# Antibody Fv variants against a phosphopantetheine-binding protein

Target, a phosphopantetheine-binding protein from uncultured Aquimarina sp. (possibly a single domain): QTDLEKALCDIWVSVLGIEQVGITDHFFKIGGNSILAMQLVHKISEQQSINIKVYDLFKFPTIKQLLEYTTKEESVEIPKLSERITPLSFSQQR

Starting Fv, numbered sequentially along each chain (H: heavy, L: light; target residues take no prefix): VH: QVQLVQSGAEVKKPGASVKVSCKASGYTFTDYIISWVRQAPGQGLEWMGWIKPADDFASYNQKLQGRVTMTTDTSTSTAYMELRSLRSDDTAVYYCAREESPFNPEGEYWGQGTLVTVSS VL: DIVMTQSPDSLAVSLGERATINCKSSQSLYLGNMGKNLLTWYQQKPGQPPKLLIYWASKRASGVPDRFSGSGSGTDFTLTISSLQAEDVAVYYCQSLFDLKLTFGQGTKLEIK

Folding the sequences together gives this model.
């Protein structure tokens, strides 16, 4: 478990008010909701300098999934990263 | 090519349950949510809930909570909505719809609707 | 629970004239993290499922004619049809997303005068 994984677990625990969390625990299934999701993404931005949207947490609701998403997007130039995190189905609209 | 094909019309008695299926084709089933919407005769649209097939996370209309269960079978690309303890005011056309997410309704496709009649 | 209220319940508009339908939400629909108002407009013609018109308050869905436009923010939203055509006879619904729940307004019936 990396230092970043530990930091995210601490943020999860703090926001959800639970004793502990695994990196495969689903945020919304273990007590998360929209209000707590907004608090979570704000804390991640403040404490880890990782900017994510509530939609990203909906799509990647575990620490493991979210880190895999952010790690892949960091290996791409910033303009390309921002375009890829937008949820797309039949169009490129945000 | 995207299609949502729903099960056929049903006639039920009060107190029974109904399970409506929605078979998806022409896309990757786990990339989209399935929303369920009903419409009583001559009435407006009522959202019942949505389910995310990728992880089975669902959100329900609180007025229906306790009576409705949504499930999916990813091996058959089929979503199900079960409504229990039926009442005459549950008579409606029941629709499934695909959406990109609750935040983005783009990519929407609707099933043909399933009439459920609850008569005493 | 969020309450979505449309006005009017019905209206009749002459061909070629402007139709305006209002939708009010009991809670703000602006999600700052996304920079979007999570308000959607649907059209439903008799005997058909609903059809997406506008999402994020003002974004026209693919294939929707330019005469349809959406505006507003926060709690107050408007659907405008700039030049009514015969095929626009339908019931129009607004729909919100709030706290992962979707809620329809009661609908507005639009008829030719």
């Amino acid at each position: 478990q990396t230092d970043l994984e530990k930091a995210l677990c601490d943020i999860w625990v703090s926001v959800l008010g639970i004793e502990q969390v695994g990196i495969t625990d689903h945020f919304f299934k273990i007590g998360g909701n929209s209000i707590l999701a907004m608090q979570l993404v704000h804390k991640i931005s403040e404490q880890q300098s990782i900017n994510i949207k509530v939609y990203d947490l909906f799509k990647f609701p575990t620490i493991k999934q979210l880190l895999e998403y952010t790690t892949k997007e960091e290996s791409v130039e910033i303009p390309k990263l921002s375009e890829r995190i937008t949820p797309l189905s039949f169009s490129q609209q945000r | 090519q995207v299609q949502l094909v729903q099960s056929g019309a049903e006639v039920k008695k009060p107190g029974a349950s109904v399970k409506v299926s929605c078979k998806a084709s022409g896309y990757t089933f786990t990339d989209y949510i399935i929303s369920w919407v009903r419409q009583a005769p001559g009435q407006g649209l009522e959202w019942m809930g949505w389910i995310k097939p990728a992880d089975d996370f669902a959100s329900y209309n609180q007025k229906l909570q306790g009576r409705v269960t949504m499930t999916t079978d990813t091996s058959t690309s089929t979503a199900y909505m079960e409504l229990r303890s039926l009442r005459s005011d549950d008579t409606a056309v029941y629709y499934c719809a695909r959406e990109e997410s609750p935040f983005n309704p783009e990519g929407e496709y609707w099933g043909q609707g399933t009439l459920v009649t609850v008569s005493s | 629970d969020i309450v979505m209220t449309q006005s009017p319940d019905s209206l009749a508009v002459s061909l070629g004239e402007r139709a305006t339908i209002n939708c009010k939400s009991s809670q703000s629909l602006y999600l700052g993290n996304m920079g979007k108002n999570l308000l959607t407009w649907y059209q439903q013609k008799p005997g058909q499922p609903p059809k997406l018109l506008i999402y994020w308050a003002s974004k026209r869905a693919s294939g929707v004619p330019d005469r349809f436009s959406g505006s507003g923010s926060g709690t107050d939203f408007t659907l405008t049809i700039s030049s009514l055509q015969a095929e626009d006879v339908a019931v129009y619904y607004c729909q919100s997303l709030f706290d992962l729940k979707l809620t329809f307004g009661q609908g507005t019936k639009l008829e030719i005068k």

All structures and outcomes below are computed predictions, and none was measured experimentally.

## Nonpolar positions in both chains

The first variant combined L:L31F, in CDR-L1, with L:L100N, in CDR-L3. The two leucines had rested against target M38 and F28, respectively. With these edits, the binder was predicted to rank far below the running best, at that point the starting design. No reliable binding geometry emerged. A rigid ring may have fitted poorly at L:31, or a polar amide may have been a poor partner for F28, but the effects could not be separated.

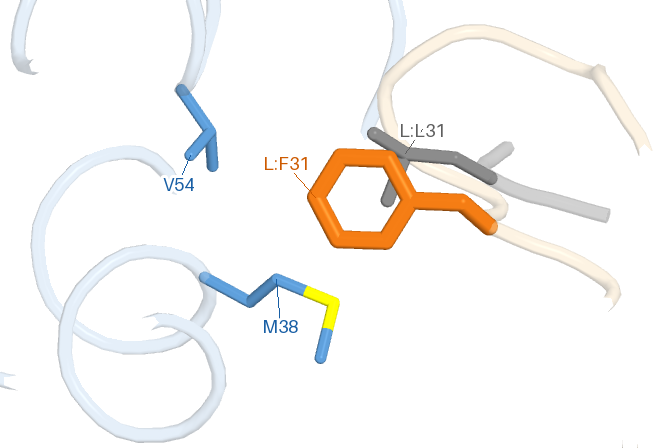
The L:L31F site with target M38 and V54, showing the old side chain in gray, the new one in orange and target residues in blue. The close-ups each come from a single predicted structure, whose polar contacts are dashed; the discussion ignores those that don't recur across predictions.

H:P102K replaced a CDR-H3 proline that lay against F58, while L:Y55Q changed a framework residue with no persistent target contact. Given these edits, the variant was expected to fall far short of the running best in binding the target. Again, the complex could not be placed with confidence. Lysine could have loosened the loop and brought charge to an aromatic surface, although losing the framework tyrosine might also have disturbed the Fv.

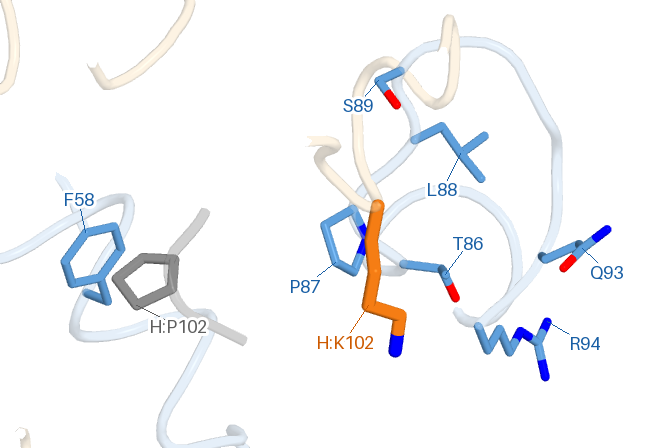
H:P102K, with the variant laid onto the earlier design's pose, shown with target F58 and residues including T86, L88 and R94.

H:F57Y altered a CDR-H2 ring that met target H26, F28 and K29, and L:L31M altered the leucine on M38. The predicted consequence was roughly preserved binding, and the starting design remained the running best. Although the pose shifted, both new residues kept their predecessors' partners. This was consistent with conservative chemistry, since tyrosine retains the ring and methionine is a nonpolar chain of similar size to leucine.

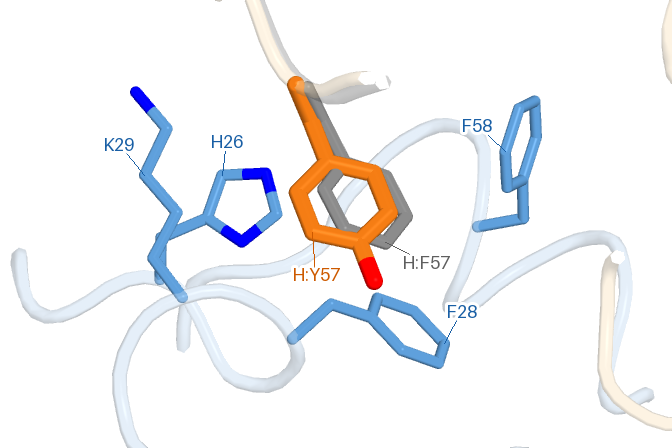
H:F57Y with target H26, F28, K29 and F58.

H:Y32L changed a CDR-H1 residue without lasting target contact, and H:F103L changed the CDR-H3 ring that spanned V54, Y55 and F58. With both edits, the complex was predicted to form much less readily. The pose moved, H:L103 reached Y55 and F58 but not V54, and H:S101 lost its contact with Y55. A new salt bridge from H:E100 to K59 did not compensate. Leucine probably covered this broad hydrophobic patch less well, though H:Y32 may also have supported the loops.

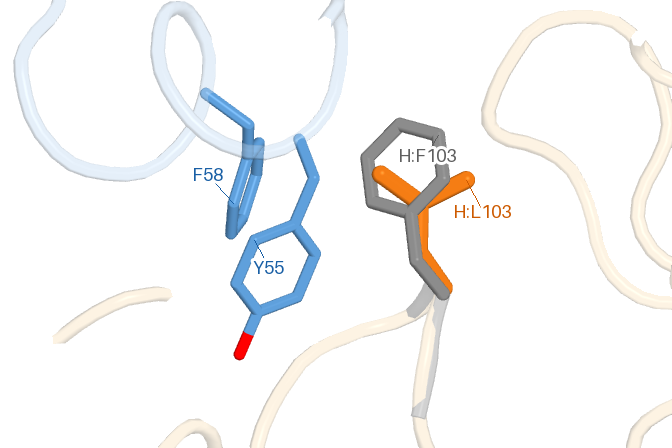
H:F103L with target Y55 and F58, the old binder laid onto the new pose.

## The light-chain loops

L:N33D was paired with L:L100F. The CDR-L1 asparagine had lain against K53 and V54 and hydrogen-bonded to the backbone of I52 and V54, while the leucine had touched F28. The model suggested that this variant might well bind more tightly, and it became the running best.

In a shifted pose, L:D33 kept its packing and the V54 hydrogen bond but lost the bond to I52. L:F100 extended from F28 to S34 and F58, and H:F57 exchanged K29 for F58. The larger ring plausibly filled space between the target's two phenylalanines. The aspartate may have benefited from the positive charge of K53, although no salt bridge was seen.

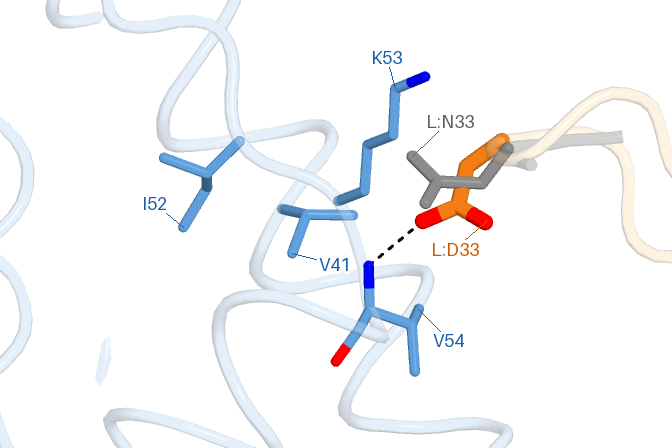
L:N33D with target V41, I52, K53 and V54.

The next edits, both in CDR-L1, were L:Y30F and L:L31M. The tyrosine had no regular target partner, and the leucine by now only grazed M38. Predicted binding improved, and both edits were carried forward. L:M31 settled against V54, while L:F30 stayed off the target. The flexible methionine may have suited the shifted pose, but it had brought no evident gain earlier alongside H:F57Y. Its value might therefore have depended on context, or L:F30 might have helped indirectly.

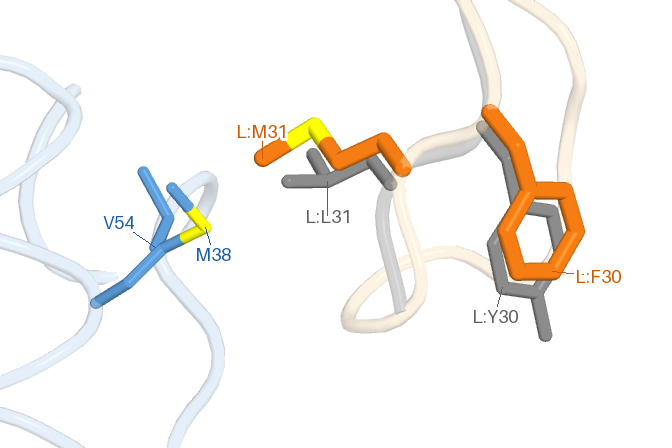
L:L31M and L:Y30F with target M38 and V54.

L:G32S, in CDR-L1, and L:L102F, in CDR-L3, replaced residues that made no consistent contact with the target. With these edits, the binder likely ranked above the running best in predicted binding, and it took that place. L:S32 merely brushed M38, and L:F102 did not engage the target. Elsewhere, L:D33 gained M38, H:S101 packed against Y55, and H:F57 returned from F58 to K29. The edited residues' own contacts explained little, so a subtle reshaping of the loops was a possible cause.

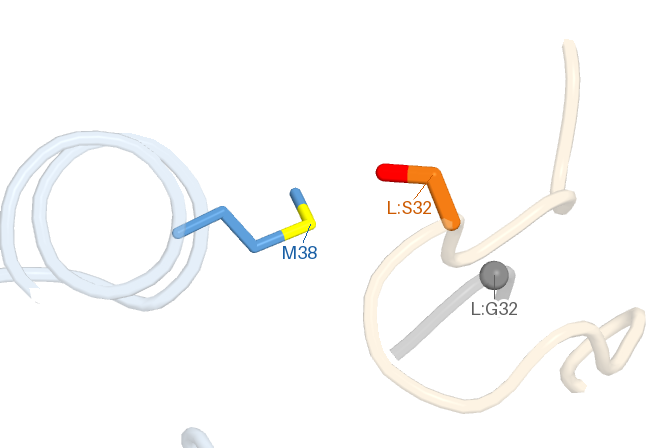
L:G32S with target M38.

## Around target V54, Y55 and F58

H:S101M enlarged the CDR-H3 serine on Y55, and L:M31W enlarged the methionine on V54. Given this pair, the variant was expected to bind far more weakly than the running best. H:M101 reached Y55, F58 and K59, and L:W31 still met V54. However, the pose shifted, H:E100 lost both its hydrogen bond and its packing with Y55, and H:F103 left V54. Added bulk at either site may have displaced neighbors whose contacts were worth more than the new ones.

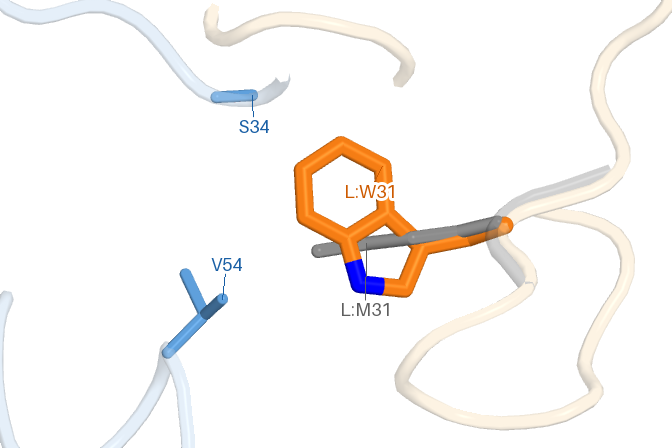
L:M31W with target S34 and V54, the old binder laid onto the new pose.

H:K52R changed a CDR-H2 lysine that packed against F58 and hydrogen-bonded to its backbone. L:F100M changed the ring that by then touched target F28, N33, S34 and F58. The predicted consequence was greatly weakened binding. Arginine reproduced the lysine's contacts, whereas methionine kept only F28 and F58. H:F57 gained F58, but H:I33 lost it, and packing of H:D55 on target H26 and of H:E100 on Y55 also lapsed. The broader arginine head may have unsettled the heavy-chain contacts, or methionine may have fitted its site poorly.

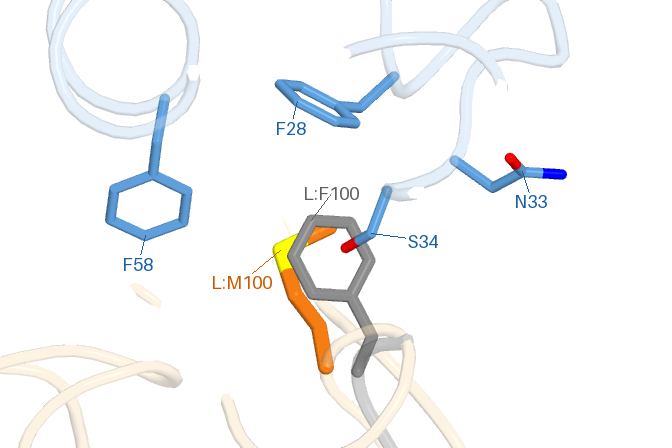
L:F100M with target F28, N33, S34 and F58.

## CDR-L1 and CDR-L3 with their heavy-chain neighbors

H:D56G removed a CDR-H2 aspartate that only skimmed K29. It came with L:D33N, which reverted the residue lying on M38, K53 and V54 and bonded to the V54 backbone. With these edits, the complex was predicted to form less readily. H:G56 stayed marginally in touch with K29, but L:N33 retained only glancing contacts with M38 and V41, and H:E100 no longer packed against Y55. Each edit removed a negative charge near a target lysine, so weaker electrostatic attraction at either site was plausible.

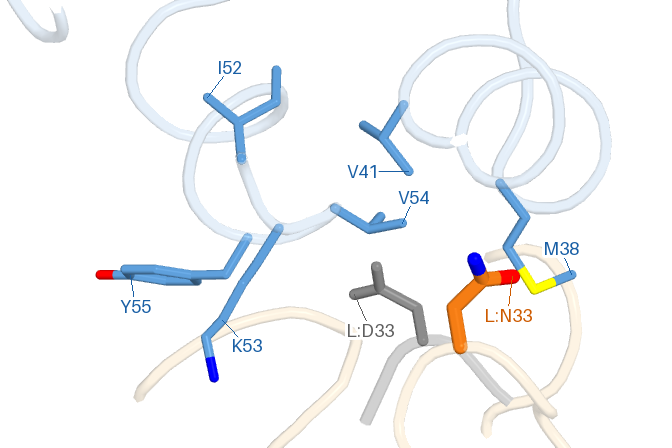
L:D33N with target M38, V41, I52, K53, V54 and Y55.

H:S101Y and L:D33F put rings in place of the serine on Y55 and the aspartate on M38, K53 and V54. The model indicated that this variant might well bind far less tightly than the running best. H:Y101 touched Y55 and F58, but H:E100 and H:F103 both lost Y55. L:F33 kept M38 and V54 while giving up K53 and the backbone hydrogen bond, which a phenyl ring cannot make. Both larger residues tried at H:101 thus coincided with loss of the H:E100 hydrogen bond, suggesting limited room there.

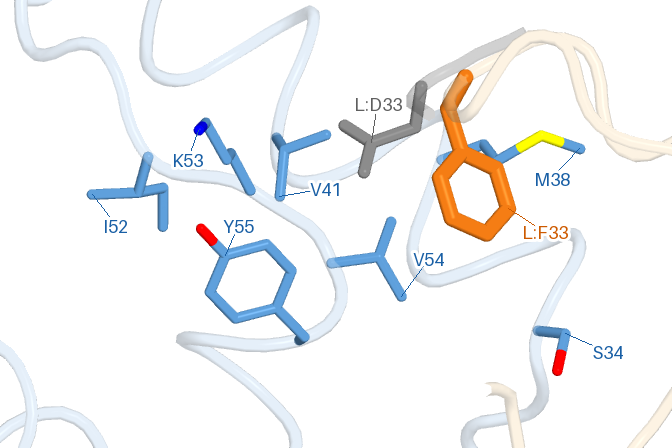
L:D33F with target S34, M38, V41, I52, K53, V54 and Y55.

L:M31D and L:D33N together moved the negative charge along CDR-L1, changing two residues that had both contacted V54. Predicted binding worsened sharply. L:D31 found no stable partner, although L:N33 this time held K53, V54 and the backbone hydrogen bond. H:F57 also lost K29, L:D99 lost I35, and L:F100 lost target N33. A carboxylate was probably a poor substitute for methionine beside the nonpolar V54, and the neutral amide at L:33 may have added to the cost.

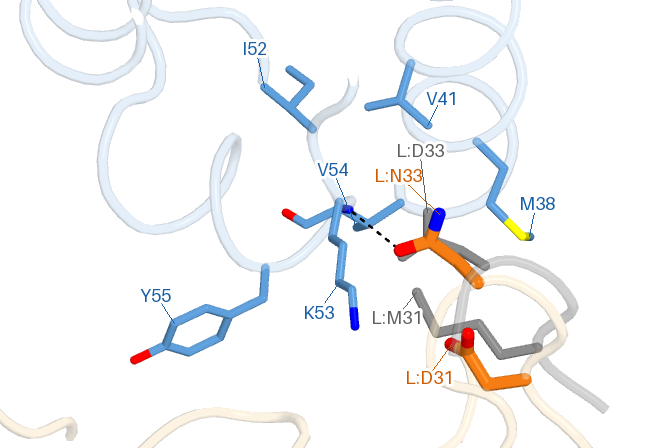
L:D33N and L:M31D with target M38, V41, I52, K53, V54 and Y55.

H:D56S altered the aspartate at the edge of K29, and L:F100H altered the ring on target F28, N33, S34 and F58. With these edits, the binder was predicted to rank far below the running best. H:S56 still only grazed K29. L:H100 kept F28 and hydrogen-bonded to S34, but lost N33 and F58. Next to it, L:D99 lost a hydrogen bond to S34, and both L:F98 and L:D99 left I35. The polar imidazole may have competed for S34 while covering less hydrophobic surface, though the lost charge at H:56 could also have mattered.

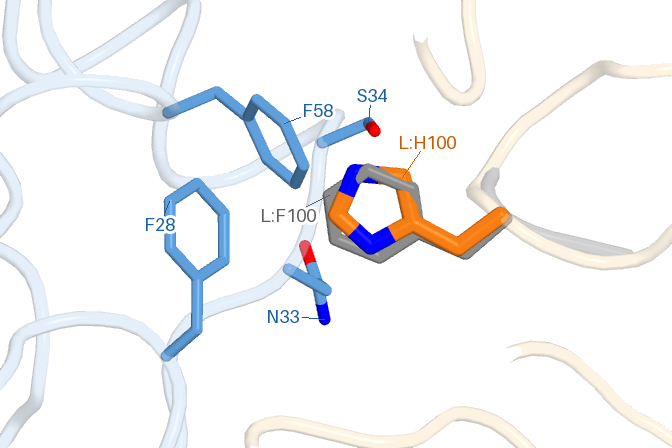
L:F100H with target F28, N33, S34 and F58.

L:S32L replaced the serine that brushed M38, and L:D33Y replaced the aspartate on M38, K53 and V54. Given these edits, the variant was expected to fall far short of the running best in binding. L:L32 made no lasting contact, and L:Y33 lay against target M38 and H42, away from K53 and V54. H:S101 gained F58, but H:F103 lost Y55, and L:D99 lost I35 and a hydrogen bond to the S34 backbone. As with phenylalanine, a ring at L:33 appeared unable to replace a short polar side chain, although the leucine's share was unresolved.

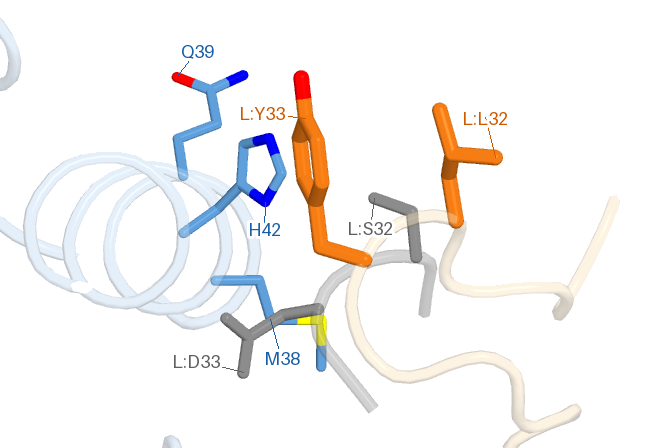
L:D33Y and L:S32L with target M38, Q39 and H42, the old binder laid onto the new pose.

L:D99N changed the CDR-L3 aspartate that hydrogen-bonded to S34 and packed against I35. L:F100L reverted the adjacent ring on target F28, N33, S34 and F58. The predicted consequence was roughly preserved binding, and the running best was retained. L:N99 packed against target N33 and I35 and bonded to the backbone of S34 and I35, while L:L100 kept F28 and N33. A ring was therefore not essential at L:100, perhaps because the asparagine's contacts offset the smaller side chain.

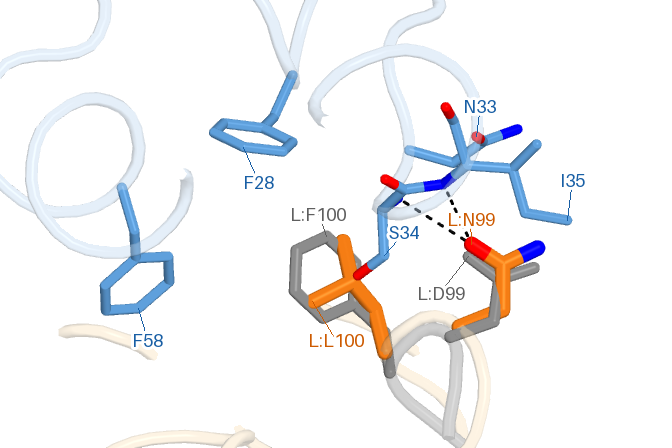
L:D99N and L:F100L with target F28, N33, S34, I35 and F58.

## The resulting complex

The best design overall kept the starting heavy chain and carried L:Y30F, L:L31M, L:G32S, L:N33D, L:L100F and L:L102F. It was predicted to bind far better than the starting design, with a confidently modelled interface.

Final sequence: VH: QVQLVQSGAEVKKPGASVKVSCKASGYTFTDYIISWVRQAPGQGLEWMGWIKPADDFASYNQKLQGRVTMTTDTSTSTAYMELRSLRSDDTAVYYCAREESPFNPEGEYWGQGTLVTVSS VL: DIVMTQSPDSLAVSLGERATINCKSSQSLFMSDMGKNLLTWYQQKPGQPPKLLIYWASKRASGVPDRFSGSGSGTDFTLTISSLQAEDVAVYYCQSLFDFKFTFGQGTKLEIK

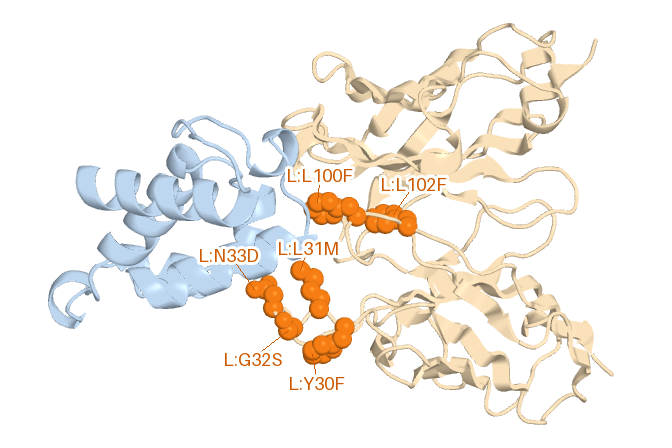
The whole final complex, with the target in pale blue, the binder in pale orange and side chains that differ from the start as orange spheres.

## What the target favors

Because edits came in pairs, the preferences at single positions remain inferences. The predictions favored enclosing target F58 with H:I33, H:W50, H:P102, H:F103 and L:F100, while H:K52 bonded to its backbone. They favored rings at H:103, across V54, Y55 and F58, and at H:57, beside target H26, F28 and K29, where tyrosine also appeared acceptable. H:D55 bonded to H26 and K29, and a small serine at H:101 seemed to leave H:E100 free to bond to Y55.

On the light chain, the predictions favored a moderately sized nonpolar residue at L:31 and a short, preferably acidic one at L:33, beside K53 and the V54 backbone. At S34 and I35 they favored L:F98 with a compact hydrogen-bonding residue at L:99. F28 was best served by phenylalanine at L:100, or by leucine when paired with L:N99.

The predictions argued against rings at L:31 or L:33, negative charge at L:31, added bulk at H:101, and polar residues or methionine at L:100. Variants that replaced H:K52, H:D56, H:P102 or H:F103 also fared worse. Overall, they favored edits that preserved the existing contacts with S34, V54, Y55 and F58 over those that added contacts at their expense.